# Substitutions in a minibinder against XisI

The target is the XisI protein from Cyanophyceae.

Target sequence: MEPQPSTSLTQHIQPNEMVPIEICQQAIIETLLESIPVNLIPDTLQVVSVFDRQRDRYQLLCQGWVKEEKRVFYPVIHIEIIHGKVWIQHNQSDLDIGEALSNHGIPKSQIVLGLYPPSIRQLNPTYAVQH

Starting binder sequence: SRKIEALFRLMQALDWVLGSFERFDIPIDVDEIIALVEGGDPAALRSRFREKLRDYDPFAPRLERRADRLVERVRELRQ

Folding the sequences together gives this model.
Amino acid sequence: MEPQPSTSLTQHIQPNEMVPIEICQQAIIETLLESIPVNLIPDTLQVVSVFDRQRDRYQLLCQGWVKEEKRVFYPVIHIEIIHGKVWIQHNQSDLDIGEALSNHGIPKSQIVLGLYPPSIRQLNPTYAVQH
Amino acid sequence: SRKIEALFRLMQALDWVLGSFERFDIPIDVDEIIALVEGGDPAALRSRFREKLRDYDPFAPRLERRADRLVERVRELRQ
Repeated sequence: MEPQPSTSLTQHIQPNEMVPIEICQQAIIETLLESIPVNLIPDTLQVVSVFDRQRDRYQLLCQGWVKEEKRVFYPVIHIEIIHGKVWIQHNQSDLDIGEALSNHGIPKSQIVLGLYPPSIRQLNPTYAVQH
Repeated sequence: SRKIEALFRLMQALDWVLGSFERFDIPIDVDEIIALVEGGDPAALRSRFREKLRDYDPFAPRLERRADRLVERVRELRQ
């Protein structure tokens, strides 16, 4: 009568390969907040965070003006959680985001270097290739 | 391997520097960058990046430490 629910639940006991989504969300937010500069030079630029926990899209933006002449507006870092893996989709900083996320508890095997195509990702077996 | 990981760190750091030059309309001198990397003078490369980005990129003060990582990664690849 109830073998399929019980059998299905016991098949989810696979610790140590992937951390739960809540750990990933916290690690991403902590990593990104720690990367925001405290001394903004030039002070006419601003780094802001955009965190969507419901859709798992996490971004730092740089915005502002240089000498009142040049509009600056671009994503600095963009990270997503897709099917339980952490995707580094964009990184216009010198931060090693994969290492930083790992230091906050996300195993590198659960991180995808989404800023590269799959053929390039395969050259670095430290990270996941994921489709 | 350690060499592949060092290559990826270099790729990411160069992507940041080139993206910053484009984003802030700093002239790209790819030949200068290549010559500095091949010339084995990581301090000159770091100084050039720091000078170019100092007044544009809010991450540059913190990235001076990250630019040192780029120089260190280039040194690693040459060993």

Every structure and binding effect described here was inferred by computation, not observed in an experiment.

Design 1. D25→A, in a binder loop, was predicted to bind worse than the starting design. The aspartate had rested against target K70 and formed a salt bridge with it. Alanine offers neither that charge nor that reach, and no reliable pose emerged.

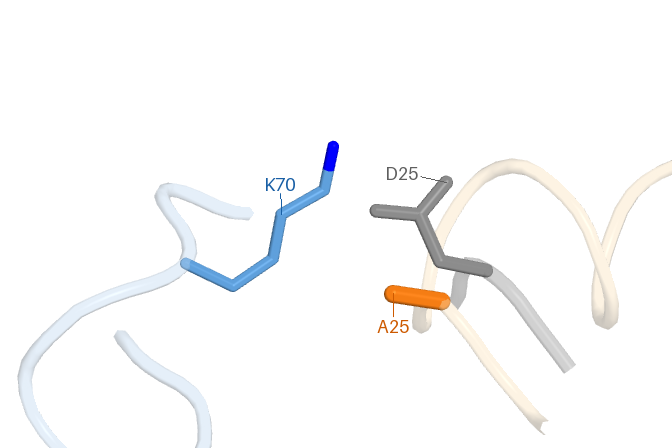
D25→A near target K70, with the old side chain gray, the new one orange and target residues blue. In every panel, a dashed line is a polar contact in that particular model; some don't hold up in repeat predictions, and the text doesn't count them.

Design 2. With D25→N, predicted binding was also weaker, and the pose uncertain. Asparagine is about the size of aspartate but neutral, so the two substitutions together suggested that the negative charge facing target K70 mattered.

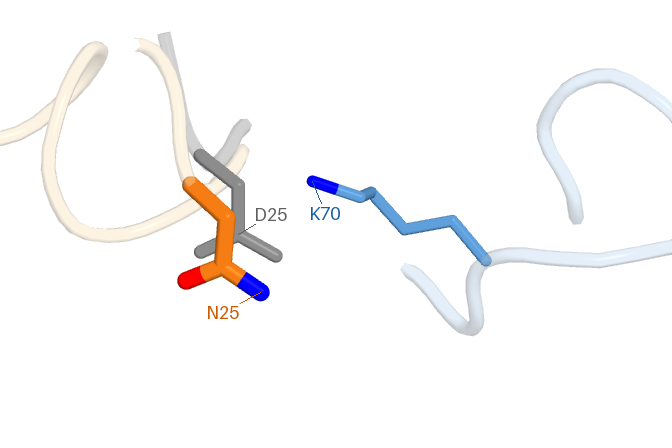
D25→N near target K70.

Design 3. A67→V, in binder helix 4, was predicted to bind better, and this became the working design. Neither side chain touched the target consistently, but the pose shifted. Binder W16 gained a hydrogen bond to the backbone of target N91 and contact with L95, while binder F59 met target V66. Binder E5 and Q12 lost hydrogen bonds, and D25 its packing on target K70. The bulkier valine may have acted indirectly, by changing how the helices sat.

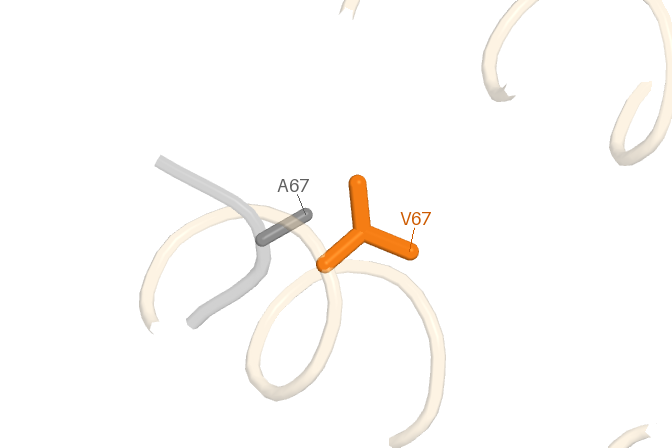
A67→V, with the old binder laid onto the new pose and no target residue close enough to draw.

Design 4. G39→A, in binder helix 2, left computed binding about the same. Neither residue made lasting contact with the target, and the substitution was not kept.

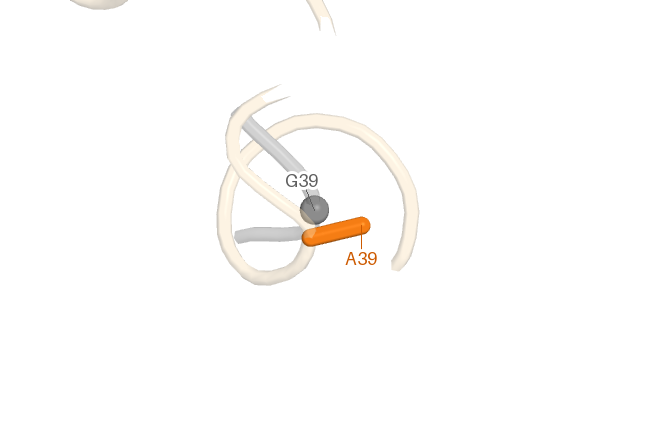
G39→A, with no target residue close enough to draw.

Design 5. R66→H, in binder helix 4, was expected to hurt greatly. Arginine had hydrogen-bonded to the backbone and side chain of target Q92 and formed a salt bridge with D94. Histidine, shorter and mostly neutral, probably could not serve this polar loop in the same way, and the binder could not be placed with confidence.

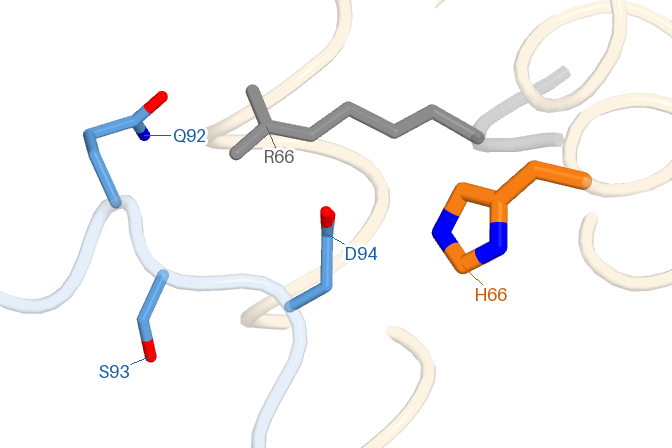
R66→H near target Q92, S93 and D94, with the variant laid onto the earlier pose.

Design 6. Computed binding went down sharply with F8→L, in binder helix 1. The phenyl ring had nestled among target L113, Y116, I120, L123 and N124, a largely hydrophobic patch. In a shifted pose, leucine kept only Y116 and I120, adding a hydrogen bond from its backbone to Y116. Binder R9 gained a salt bridge with target D96, but binder M11 left target Y116. Leucine seemed too small to fill the site.

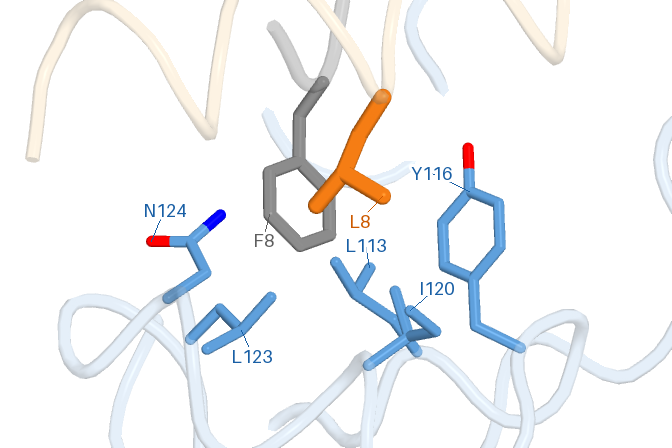
F8→L among target L113, Y116, I120, L123 and N124.

Design 7. F8→Q together with F59→K, in binder helix 4, made predicted binding far weaker. No dependable pose remained. Both substitutions put polar groups where rings had covered hydrophobic surface, F8 at its patch and F59 at target V66, so their effects could not be separated.

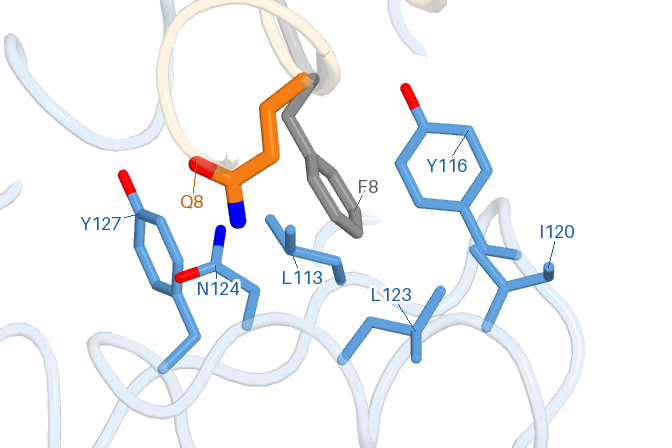
F8→Q near target L113, Y116, I120 and L123, with the variant laid onto the earlier pose.

Design 8. F8→W was predicted to bind far worse, and its placement was unresolved. Tryptophan kept an aromatic ring system but added bulk, which suggests that the patch around target Y116 and I120 selected for shape as well as hydrophobicity.

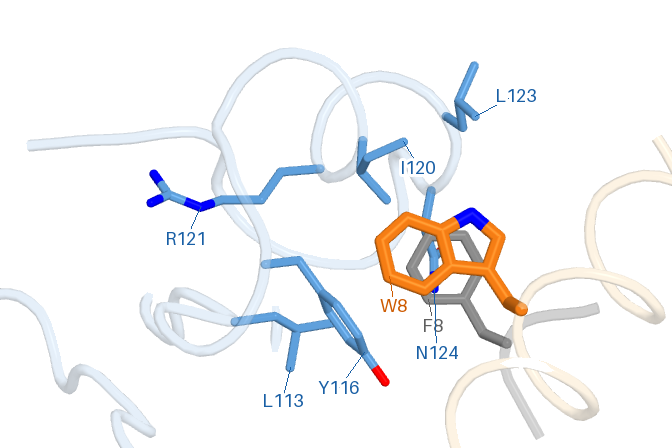
F8→W among target L113, Y116, I120, L123 and N124.

Design 9. For F8→R, computed binding went down steeply. There was no trustworthy pose to inspect, but burying a charge among the target's leucines and isoleucine would be costly. Phenylalanine appeared to fit this site better than smaller, larger or charged side chains.

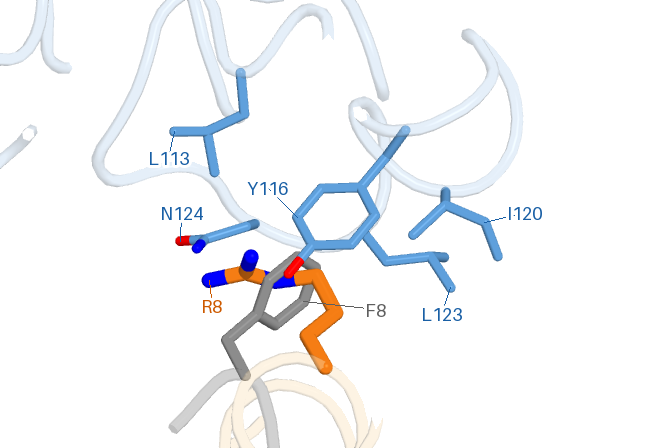
F8→R among target L113, Y116, I120, L123 and N124.

Design 10. F59→P made little difference to predicted binding and was not kept. The contact with target V66 disappeared, as did a hydrogen bond from binder R66 to target Q92. The ring at binder position 59 therefore seemed dispensable, pointing to F8→Q as the likelier cause of the loss in design 7.

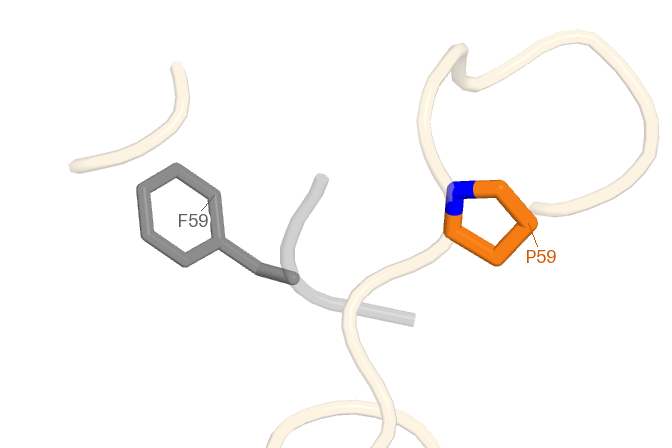
F59→P, with the old binder laid onto the new pose and no target residue close enough to draw.

Design 11. G19→S, in binder helix 1, was expected to hurt. Glycine had only grazed target Q92. Serine hydrogen-bonded to it, but the bond from the backbone of binder D15 to that glutamine was lost. Binder R65 and R69 also gained polar contacts with target D94. The new hydroxyl may have displaced a better arrangement, a reminder that added hydrogen bonds need not help.

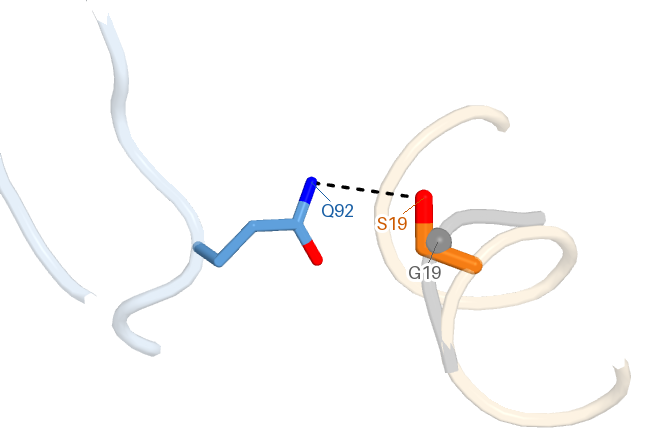
G19→S beside target Q92.

Design 12. Pairing W16→E with R23→K, both in binder helix 1, gave much weaker predicted binding. Tryptophan had lain along target residues 91 to 95, hydrogen-bonding to their backbone, while arginine had touched target Y74 and bonded to Q92. The variant had no settled pose. Replacing a broad ring with an acid near target D94 was a plausible cause, but neither substitution was tested alone.

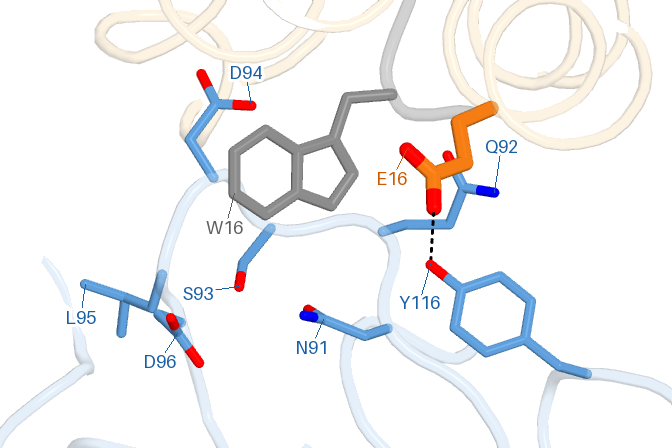
W16→E beside target N91, Q92, S93, D94 and L95.

Design 13. S20→V, in binder helix 1, was predicted to bind much worse. Serine had made only glancing contact with target Q92, and the valine variant could not be positioned reliably. A branched side chain may have been too bulky here.

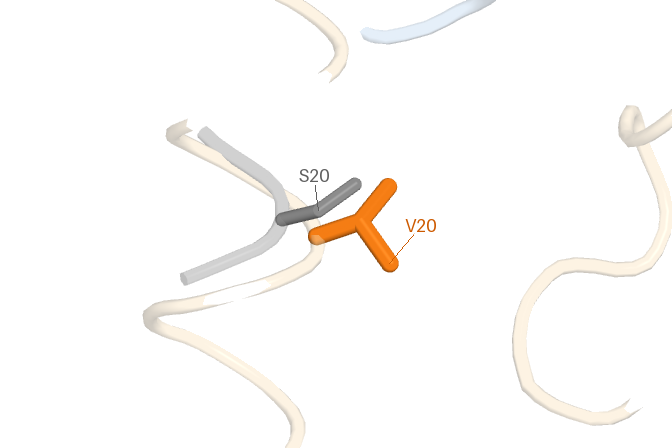
S20→V, with no target residue close enough to draw.

Design 14. S20→N also sent computed binding far down. Asparagine still just brushed target Q92, but the pose moved. Binder E5 regained its bond to target T126, while binder W16 lost contacts with target N91 and L95, and binder R66 its bond to the backbone of target Q92. Since polar and nonpolar replacements fared alike, size was the likelier constraint.

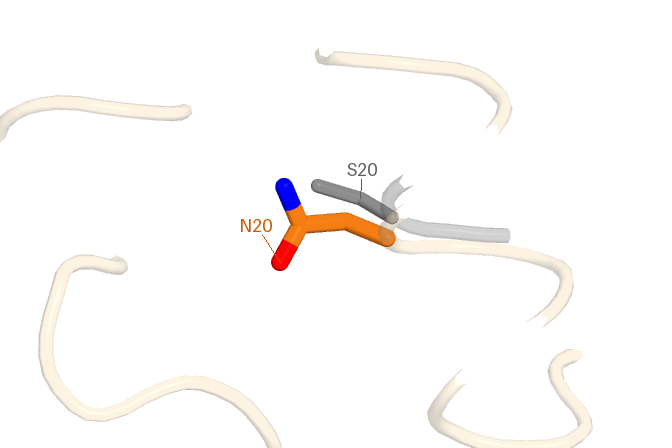
S20→N, with no target residue close enough to draw.

Design 15. I4→L, early in binder helix 1, was expected to hurt badly. Isoleucine had sat against target N124, whereas leucine hardly reached L123. The two are isomers, so the position of the branch probably mattered, although this small contact change did not fully explain so large an effect.

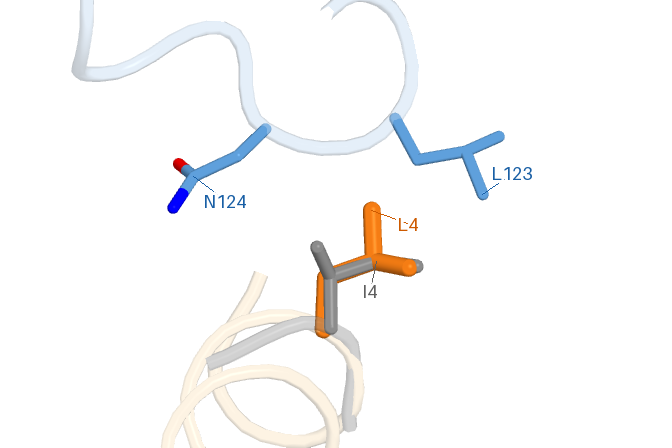
I4→L near target L123 and N124.

Design 16. Predicted binding was stronger with R62→M, in binder helix 4, which joined the working design. A salt bridge with target D94 gave way to a faint contact with I41. Binder Q12 and W16 gained bonds to the target backbone at S93 and Q92, respectively. W16 lost its contacts with target N91 and L95, and binder R66 its bond to the backbone of target Q92. Removing one of several nearby arginines may have eased crowding of positive charge, but the contacts left the cause unclear.

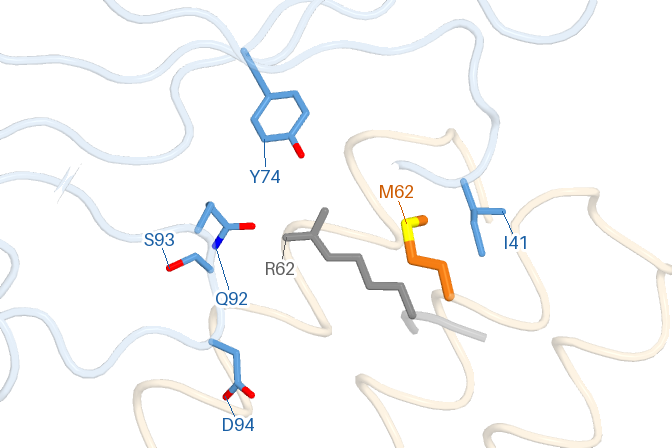
R62→M near target I41, Y74, Q92 and D94.

Design 17. With E5→D, in binder helix 1, predicted binding was essentially unchanged. Glutamate had skimmed target T126, and the shorter acid skimmed N124 and T126, as fits a peripheral position. The working design kept glutamate.

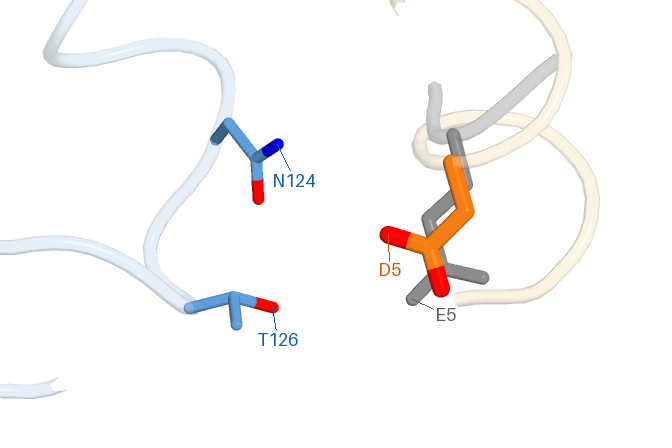
E5→D near target N124 and T126.

Design 18. R23→N in binder helix 1, combined with P58→E in helix 4, was predicted to bind far better, and both entered the working design. Asparagine kept the contact with target Y74 and the hydrogen bond to Q92, though not the packing on Q92 or the backbone-mediated bond to K70. Glutamate added a salt bridge to target K67, which proline had merely touched, and reached V66. Binder F24 and F59 gained contacts with target Y74 and K70, respectively. Less positive charge near the target's lysines could explain the gain, but neither substitution could be credited alone.

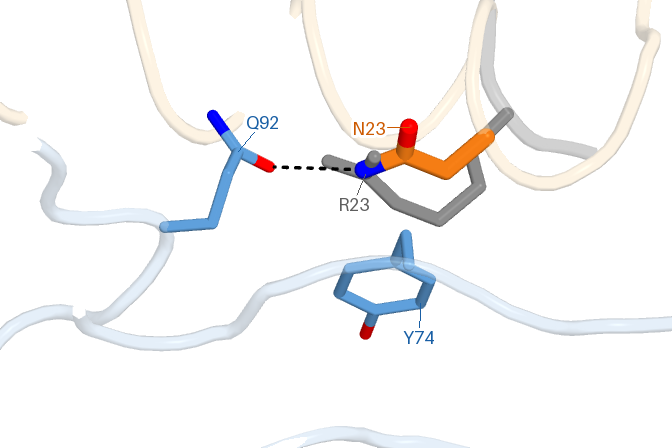
R23→N beside target Y74 and Q92.

Design 19. Computed binding went down a long way with I4→T. Like leucine before it, threonine left target N124 for L123. Binder Q12 lost its bonds to the backbone of target S93 and L95, and binder W16 switched its bond from target Q92 to N91. New contacts from binder M11 and R66 evidently did not compensate. Isoleucine's particular size and shape seemed to help seat helix 1.

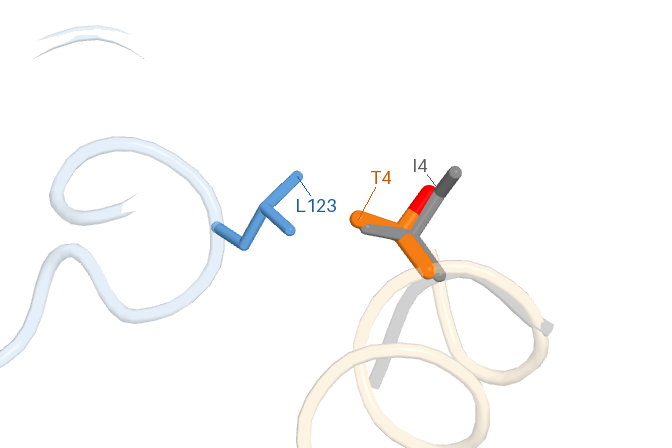
I4→T near target L123, with the old binder laid onto the new pose.

The best design overall was design 18, carrying R23→N, P58→E, R62→M and A67→V. It was predicted to bind far better than the starting design, with a confidently modelled interface.

Final binder sequence: SRKIEALFRLMQALDWVLGSFENFDIPIDVDEIIALVEGGDPAALRSRFREKLRDYDEFAPMLERRVDRLVERVRELRQ

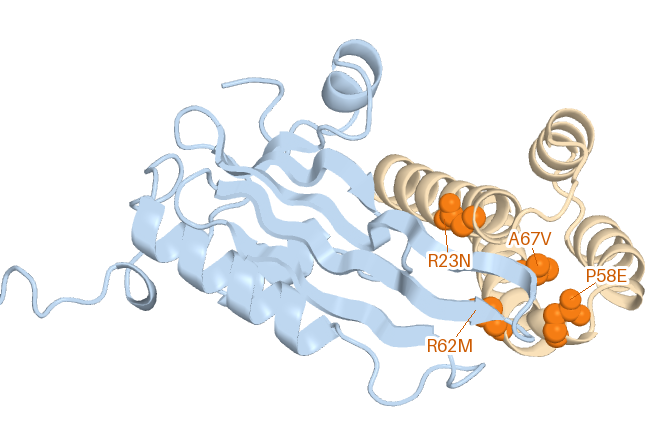
The final complex, with the target pale blue, the binder pale orange and side chains that differ from the start as orange spheres.

The predictions favored a close hydrophobic fit at the target's patch around Y116, I120, L123 and N124: phenylalanine at binder position 8, flanked by I4 and M11. Every replacement tried at positions 4 and 8 was expected to hurt greatly, even conservative ones.

Along the target's Q92 to L95 loop, the favored design placed the broad ring of W16, hydrogen bonds from Q12, D15 and N23, and salt bridges from R65 and R69 to target D94. The predictions argued against enlarging binder G19 or S20. They also preferred arginine to histidine at binder position 66, although it made no steady contact in the final pose, and methionine to arginine at 62.

Near target K67 and K70, the predictions leaned toward acidic binder residues, with F24 covering target V72 and Y74 nearby. Binder E58 was tested only alongside N23, however, and D25 ended with a backbone hydrogen bond in place of its salt bridge. Binder positions 5, 39 and 59 tolerated the single substitutions tried, while valine at 67 was favored without steadily touching the target.